Edits to a minibinder against a MarR family regulator

The target's only tryptophan sits in a helix that also presents leucines, a histidine, a phenylalanine and several arginines to the binder. The target is a MarR family transcriptional regulator from Rhodobacterales, possibly just one domain of it, and the binder is a helical protein of 65 residues. All structures and outcomes here are computed, and none has been checked by experiment.

Target: MGEAATKSDRQQNQTRLWLNILRLHGLVFGDLNRQLLDETGLSLAKFDAMAQLARNPDGLSMGKLSGALKVTNGNVSGLVNRLIKDGMVVKAMSADDRRSFSAKLTDAGLTTFKQASEAHNRILAELLRAVSDQDMVEASAALRGILESMQTGASLD

Starting design: MTEAERAYDRLMEAFEDAAEETMRKVDNNENIAETLARAEALFSAGVQVVRGEADPDEEVERLVN

Computed backbone of the complex, before any changes:
Amino acid sequence: MGEAATKSDRQQNQTRLWLNILRLHGLVFGDLNRQLLDETGLSLAKFDAMAQLARNPDGLSMGKLSGALKVTNGNVSGLVNRLIKDGMVVKAMSADDRRSFSAKLTDAGLTTFKQASEAHNRILAELLRAVSDQDMVEASAALRGILESMQTGASLD
Amino acid sequence: MTEAERAYDRLMEAFEDAAEETMRKVDNNENIAETLARAEALFSAGVQVVRGEADPDEEVERLVN
Repeated sequence: MGEAATKSDRQQNQTRLWLNILRLHGLVFGDLNRQLLDETGLSLAKFDAMAQLARNPDGLSMGKLSGALKVTNGNVSGLVNRLIKDGMVVKAMSADDRRSFSAKLTDAGLTTFKQASEAHNRILAELLRAVSDQDMVEASAALRGILESMQTGASLD
Repeated sequence: MTEAERAYDRLMEAFEDAAEETMRKVDNNENIAETLARAEALFSAGVQVVRGEADPDEEVERLVN
């Protein structure tokens, strides 16, 4: 078991970790989106955008919303326009940048988001119901440790 | 089911196939670059289709068919 075998084991574990993250996401994302949409009329993308706006009641610019959602500005503009058509969001002149506008929740949008949050939590609990509390706690702790290591490593670089 | 949901299911089925092939190659110490990149592209397309960021029929035709 020389150095080459140790490097091969590390590469195998890296690939397994990465694919397991993608596979777990795939098992949850599609079903969560489908069931949330069926119950509330909100896709997961709309829900995520509304969650950001709920945390920022004075509104967010398209750039700040795009950054928070990790999507392009073009994609977020289309999403916001659909939310405006739904009556969930309004445009307002940005307090931070008068050359741009911001998006903020309407009262109806906040009410819908709060109801959708309850549905989201219930749906997620059902999707994960076969996963033991122990497995959830251990996996969450391991993932948090990985994330912290990656952030610390980036700082040292 | 919507067209986006049907496309998602097709893209994720192909993703699972590519992921399984990549895992087999990992176990055999084979090169994984091509099958891993395929799995990642299929996964990303699936997410984009469900989010309304990509056309369902175009992504399935491009990546699956």

The binder's first helix runs along the target from Gln12 to Arg34, while its second meets target Trp18, Leu22, His25 and Phe29. Each variant is built on the current lead, initially the starting design, and compared with it. Edits always refer to the binder.

1. F43N and V50N alter the second helix, where Phe43 packs on target Leu22 and His25, and Val50 on target Phe29 and Asn33. When the pair is modeled, the complex is about as stable as before, and the lead stays. Asn43 keeps only Leu22, while Asn50 keeps Phe29 and hydrogen bonds to Asn33. Gains and losses may cancel.

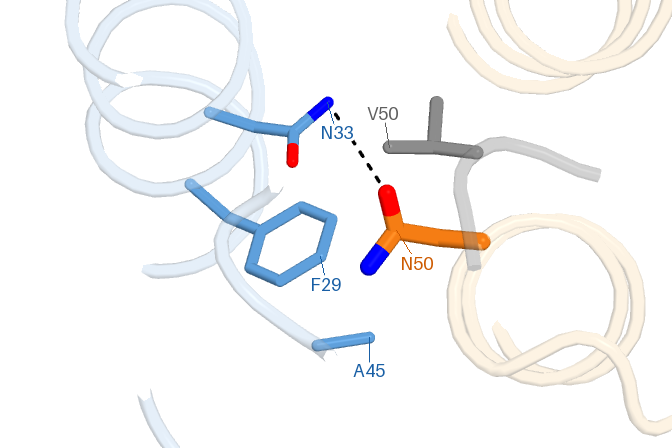
V50N beside target Phe29, Asn33 and Ala45, with the old side chain gray, the new one orange and the target's residues blue. Dashes in these pictures mark polar contacts in a single prediction; the discussion ignores those that don't recur across predictions.

2. E5M replaces a first-helix glutamate that forms a salt bridge with target Arg34 but lies near Asp38; Q48K changes a second-helix residue without steady target contact. What the pair does is greatly boost predicted binding, and both edits are carried forward. Met5 packs on target Gly30 and Arg34, while Lys48 makes no steady contact. Added packing and relief of repulsion from Asp38 probably outweigh the lost salt bridge, although the edits are not separated.

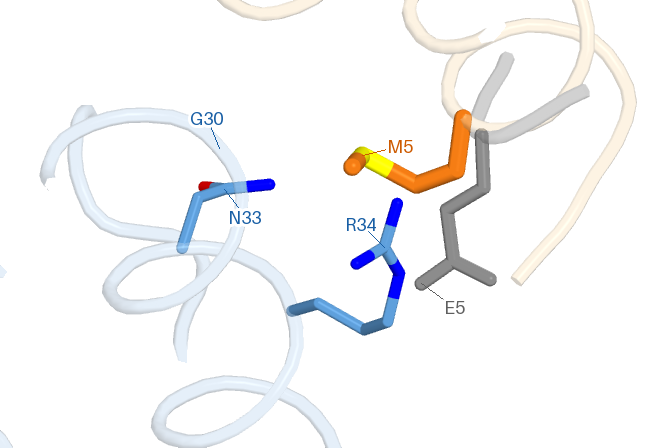
E5M near target Gly30, Asn33 and Arg34.

3. F43H alone replaces the ring lying against target Leu22 and His25. The resulting variant is predicted to bind more tightly and becomes the current lead. His43 retains that packing and hydrogen bonds to His25 and the backbone of Leu22. A polar ring seems to suit this spot, offering bonding partners without the loss of packing seen with asparagine.

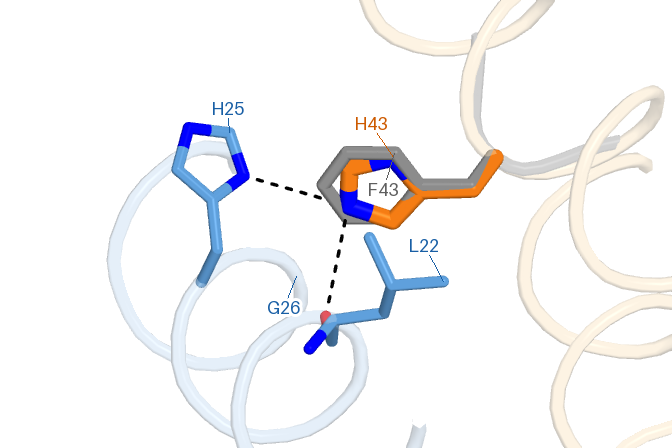
F43H with target Leu22, His25 and Gly26.

4. A4N changes an alanine early in the first helix that has no steady target contact. With the current lead as the baseline, predicted affinity is about level, and the edit is not kept. Asn4 also stays clear of the target, which probably explains the indifference.

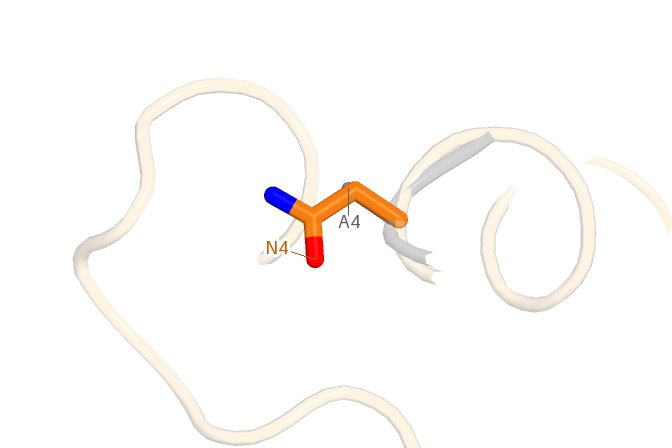
A4N, with no target residue close enough to be drawn.

5. V50Q replaces the valine on target Phe29 and Asn33, and R62E reverses a charge in the third helix, with no steady target contact. When these are modeled, the complex is destabilized, so the lead stands. Gln50 packs on Phe29 and hydrogen bonds to Asn33, much as Asn50 does in variant 1. The contacts do not explain the decline, and the charge reversal may contribute.

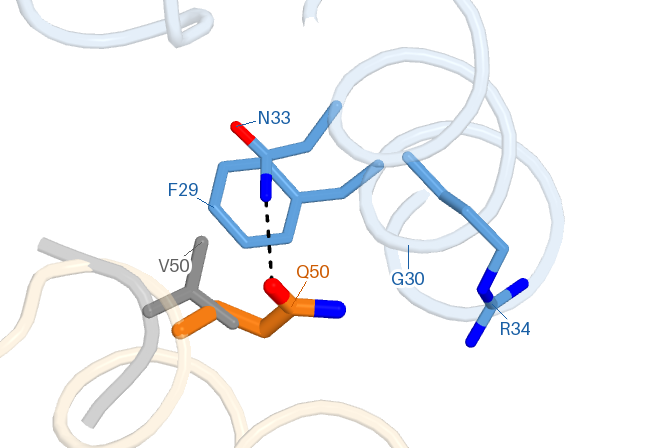
V50Q among target Phe29, Gly30, Asn33 and Arg34.

6. M12S and E16F lie in the first helix, where Met12 only grazes target Gly26 and Glu16 forms a salt bridge with target Arg23. Their effect is to strengthen predicted binding, and both enter the lead. Ser12 makes no steady contact, but Phe16 spreads over target Arg23, Gly26 and Leu27. Glycine leaves room for a ring, and this packing plausibly outweighs the lost salt bridge and the lost bonds from binder Tyr8 and His43 to the target backbone. Neither edit is tested alone.

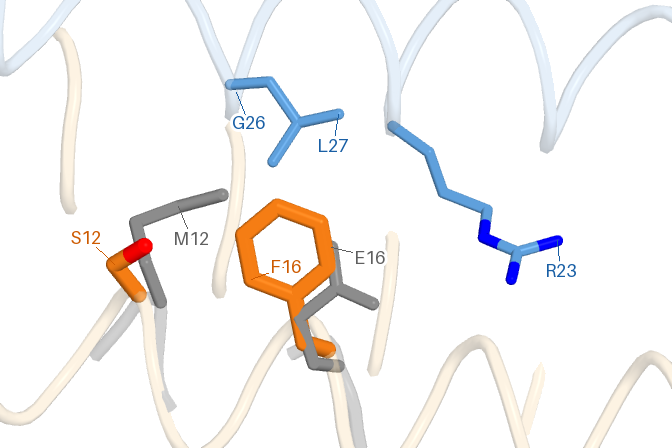
E16F and M12S, with target Arg23, Gly26 and Leu27.

7. M23Q replaces a first-helix methionine resting on target Arg16 and Leu19, and G46W a second-helix glycine just brushing target Phe29. This variant is predicted to bind far more loosely and is set aside. Gln23 trades its packing for a hydrogen bond to target Arg23, and Trp46 presses on target Gly26. Binder Tyr8 loses Phe29 and binder Leu36 loses Leu19, suggesting that the tryptophan's bulk, the loss of methionine, or both unsettle the fit.

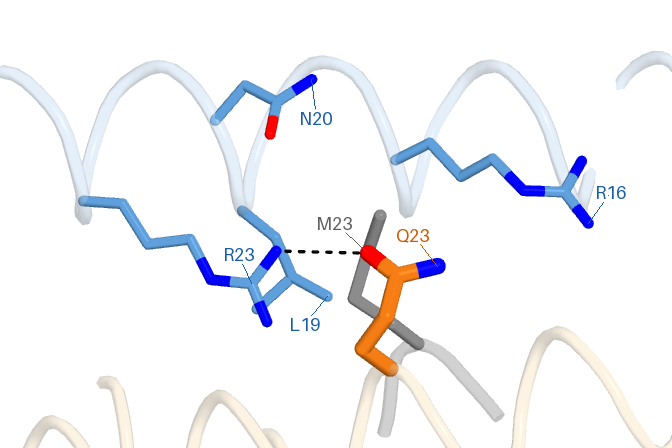
M23Q near target Arg16, Leu19, Asn20 and Arg23.

8. F16E removes the ring covering target Arg23, Gly26 and Leu27, while V47I enlarges a second-helix valine on target Phe29. Relative to the current lead, predicted affinity falls, and neither edit is kept. The salt bridge to Arg23 returns, as do the backbone bonds of binder Tyr8 and His43, and Ile47 adds target His25. These gains apparently cannot replace the ring, though the isoleucine may carry its own cost.

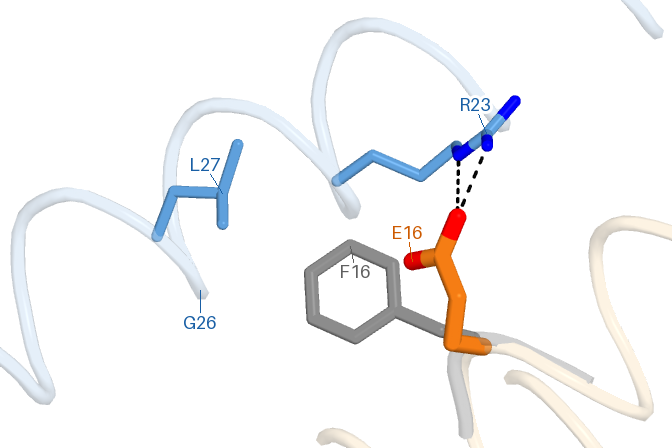
F16E beside target Arg23, Gly26 and Leu27.

9. V26I enlarges a first-helix valine that packs on target Gln12, Thr15 and Arg16 and bonds to Gln12 through its backbone. When it is modeled, the stability of the complex is essentially unaffected, and valine stays. Ile26 keeps the same packing partners but loses the bond, while nearby binder residues gain some packing. The extra carbon seems tolerated without net benefit.

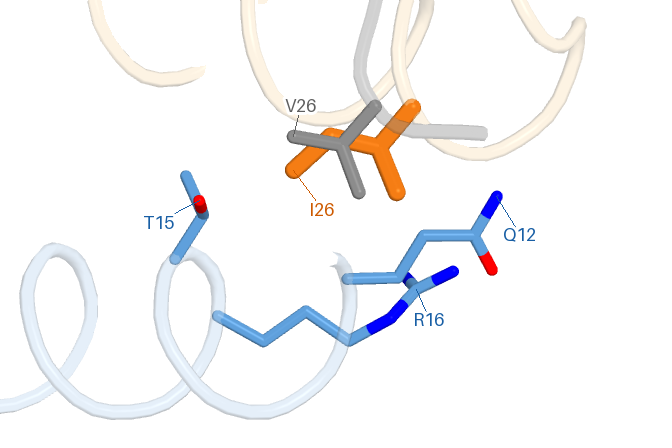
V26I against target Gln12, Thr15 and Arg16.

10. Y8H shrinks a first-helix ring on target Phe29 and Gly30, and R51W replaces an arginine that scarcely reaches target Arg82. What they do together is sharply reduce predicted binding, so both are dropped. His8 keeps only Phe29, and Trp51 reaches target Ala45 and Val71. Lost cover over Gly30 or poorly accommodated bulk at position 51 could be responsible.

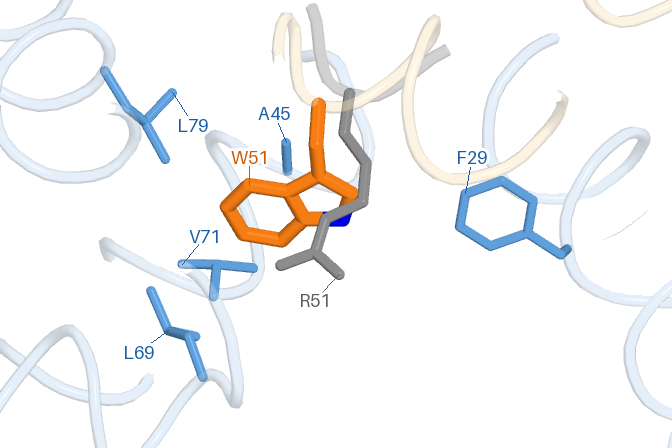
R51W with target Phe29, Ala45, Leu69, Val71 and Leu79.

11. F15Y adds a hydroxyl to the first-helix ring on target Leu22 and Arg23, and E53R reverses the charge of a loop residue touching target Asn75. The result is predicted to be a much looser binder, and the lead is retained. Tyr15 keeps its packing and bonds to the backbone of both partners, while Arg53 still touches Asn75. The contacts offer no explanation; burying a hydroxyl or adding positive charge against an arginine-rich target might be costly.

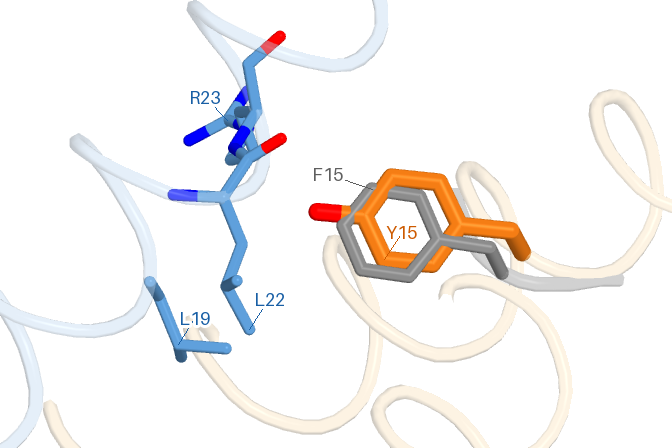
F15Y next to target Leu19, Leu22 and Arg23.

12. F15L and F16L replace the adjacent rings that together cover target Leu22, Arg23, Gly26 and Leu27. Against the current lead, predicted affinity drops steeply, and the rings stay. Leu15 makes only glancing contact, Leu16 misses Gly26, and binder His43 loses its packing on His25. Leucine is hydrophobic too, but seems to lack the necessary reach or flatness at one or both positions.

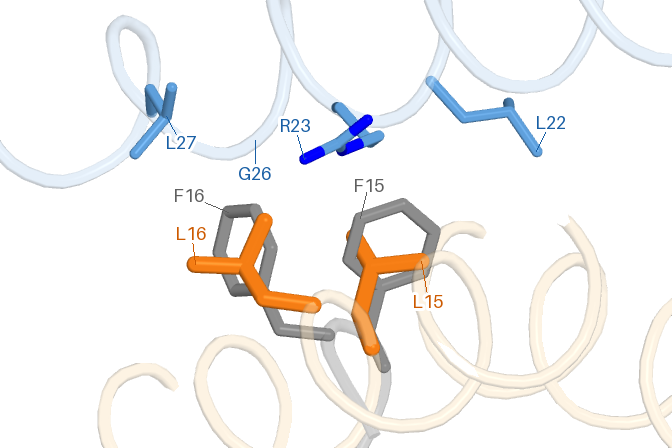
F16L and F15L with target Leu22, Arg23, Gly26 and Leu27.

13. F15G, made alone, strips away the side chain on target Leu22 and Arg23. When it is modeled, the complex is severely destabilized, and the edit is discarded. No reliable pose emerges, so new contacts cannot be described. Phe15 appears to be an anchor, although glycine may also weaken the helix.

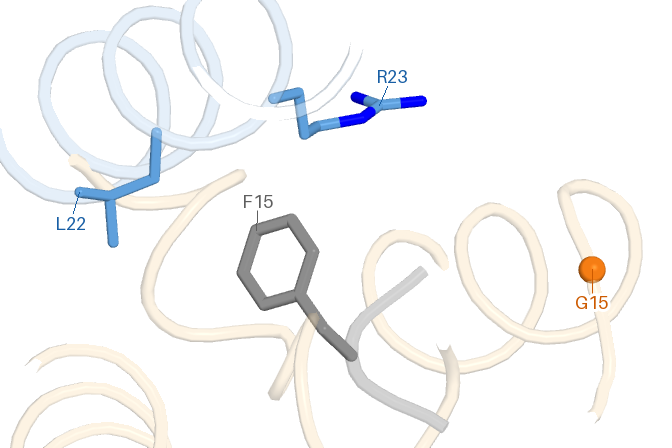
F15G laid onto the earlier design's pose, beside target Leu22 and Arg23.

14. M5E and F16E restore the starting glutamates in place of the methionine on target Gly30 and Arg34 and the ring on Arg23, Gly26 and Leu27. The effect is a large loss of predicted binding, and the lead holds. Glu16 regains its salt bridge, but Glu5 merely packs on Arg34. The decline exceeds that of variant 8, which shares F16E, consistent with methionine mattering at position 5.

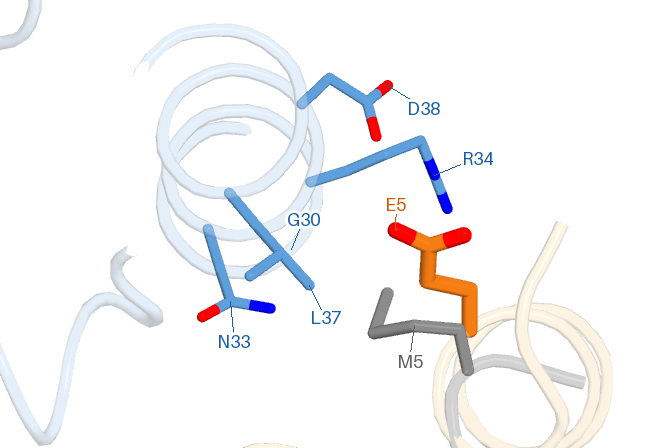
M5E near target Gly30, Asn33, Arg34, Leu37 and Asp38.

15. V26H replaces the valine on target Gln12, Thr15 and Arg16, and R51F the arginine at the fringe of target Arg82. This variant is predicted to bind more loosely and is not adopted. His26 bonds to the Gln12 backbone but loses Arg16, while Phe51 packs on target Phe29, Leu44 and Ala45. As in variant 10, a ring at position 51 accompanies a decline despite new contacts, though neither variant isolates it.

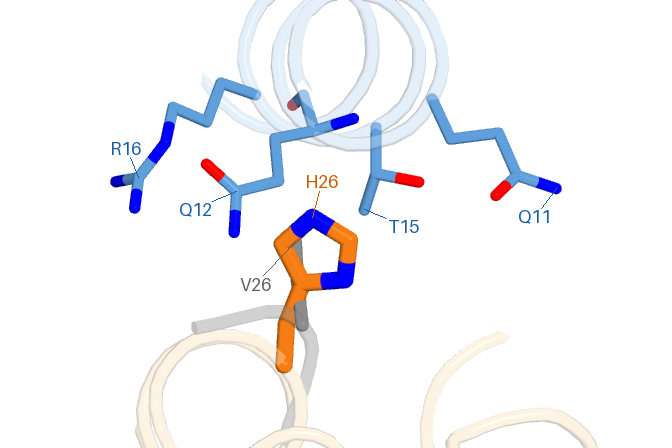
V26H with target Gln11, Gln12, Thr15 and Arg16.

16. M23Y replaces the methionine on target Arg16 and Leu19, and G46W again replaces the glycine near target Phe29. Compared with the current lead, predicted affinity is far lower, so neither is kept. Tyr23 preserves the packing, adds target Arg23 and bonds to Asn20, while Trp46 lies on target Gly26 and Gly30. Binder Tyr8 again loses Phe29. Crowding by the tryptophan, shared with variant 7, is the likelier cause.

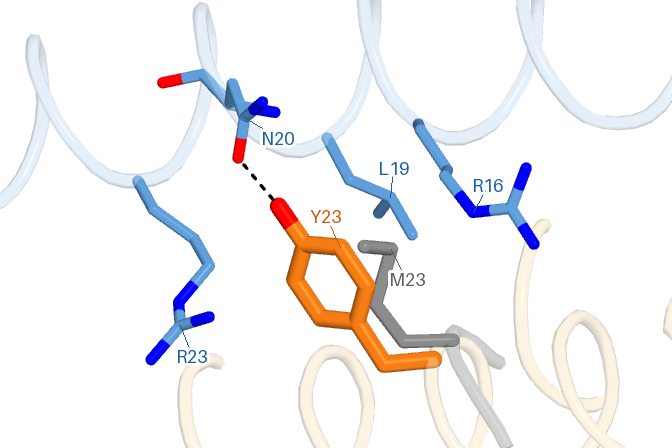
M23Y among target Arg16, Leu19, Asn20 and Arg23.

17. A19K lengthens a first-helix alanine touching target Arg23, and H43E replaces the ring that packs on target Leu22 and His25 and bonds to the latter. When both are modeled, the complex is greatly destabilized, and the lead is unchanged. The binder finds no dependable pose. Lysine may repel Arg23, and glutamate may bury a charge against Leu22, but their shares are unknown.

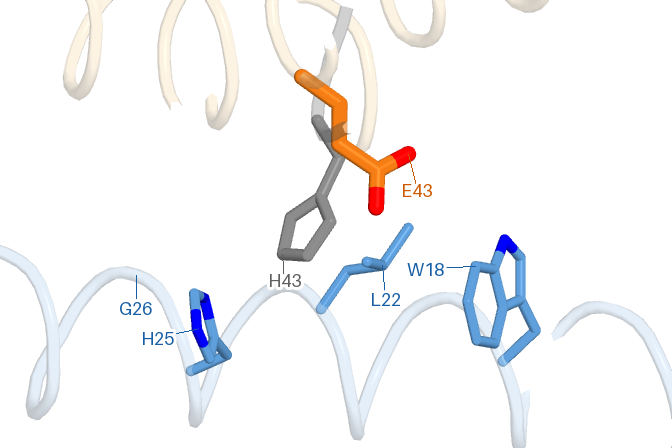
H43E with target Trp18, Leu22, His25 and Gly26.

The best design overall is variant 6, carrying E5M, M12S, E16F, F43H and Q48K. Its interface is modeled with confidence, and its predicted binding is far better than that of the starting design.

Final design: MTEAMRAYDRLSEAFFDAAEETMRKVDNNENIAETLARAEALHSAGVKVVRGEADPDEEVERLVN

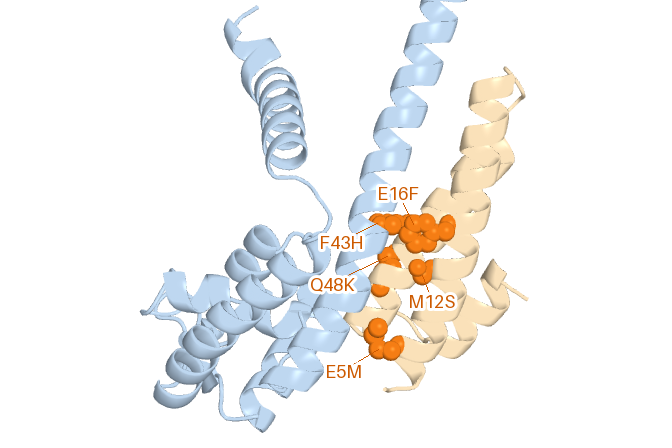
The whole final complex, with the target pale blue, the binder pale orange and the side chains that differ from the start as orange spheres.

The predictions favor a binder that covers the target's helix with well-fitted, largely nonpolar side chains. Phenylalanines at binder positions 15 and 16 cover target Leu22 through Leu27, methionine at 5 lies on Gly30 and Arg34, and a polar ring, histidine, at 43 meets Leu22 and His25. Binder Tyr8, Met23 and a branched aliphatic residue at 26 extend the packing. Binder Asp9, Asp27 and Glu40 pair with target Arg34, Arg16 and Trp18 respectively, but are never varied.

The predictions disfavor glutamate at binder positions 5 and 16, despite the nearby arginines, and removal of the ring at 15. On evidence from paired edits only, they also caution against bulky rings at 46 and 51, a hydroxyl on the ring at 15, and charges at 19 or 43. Extra hydrogen bonds appear most useful where the existing packing survives, and even then they do not assure a predicted gain.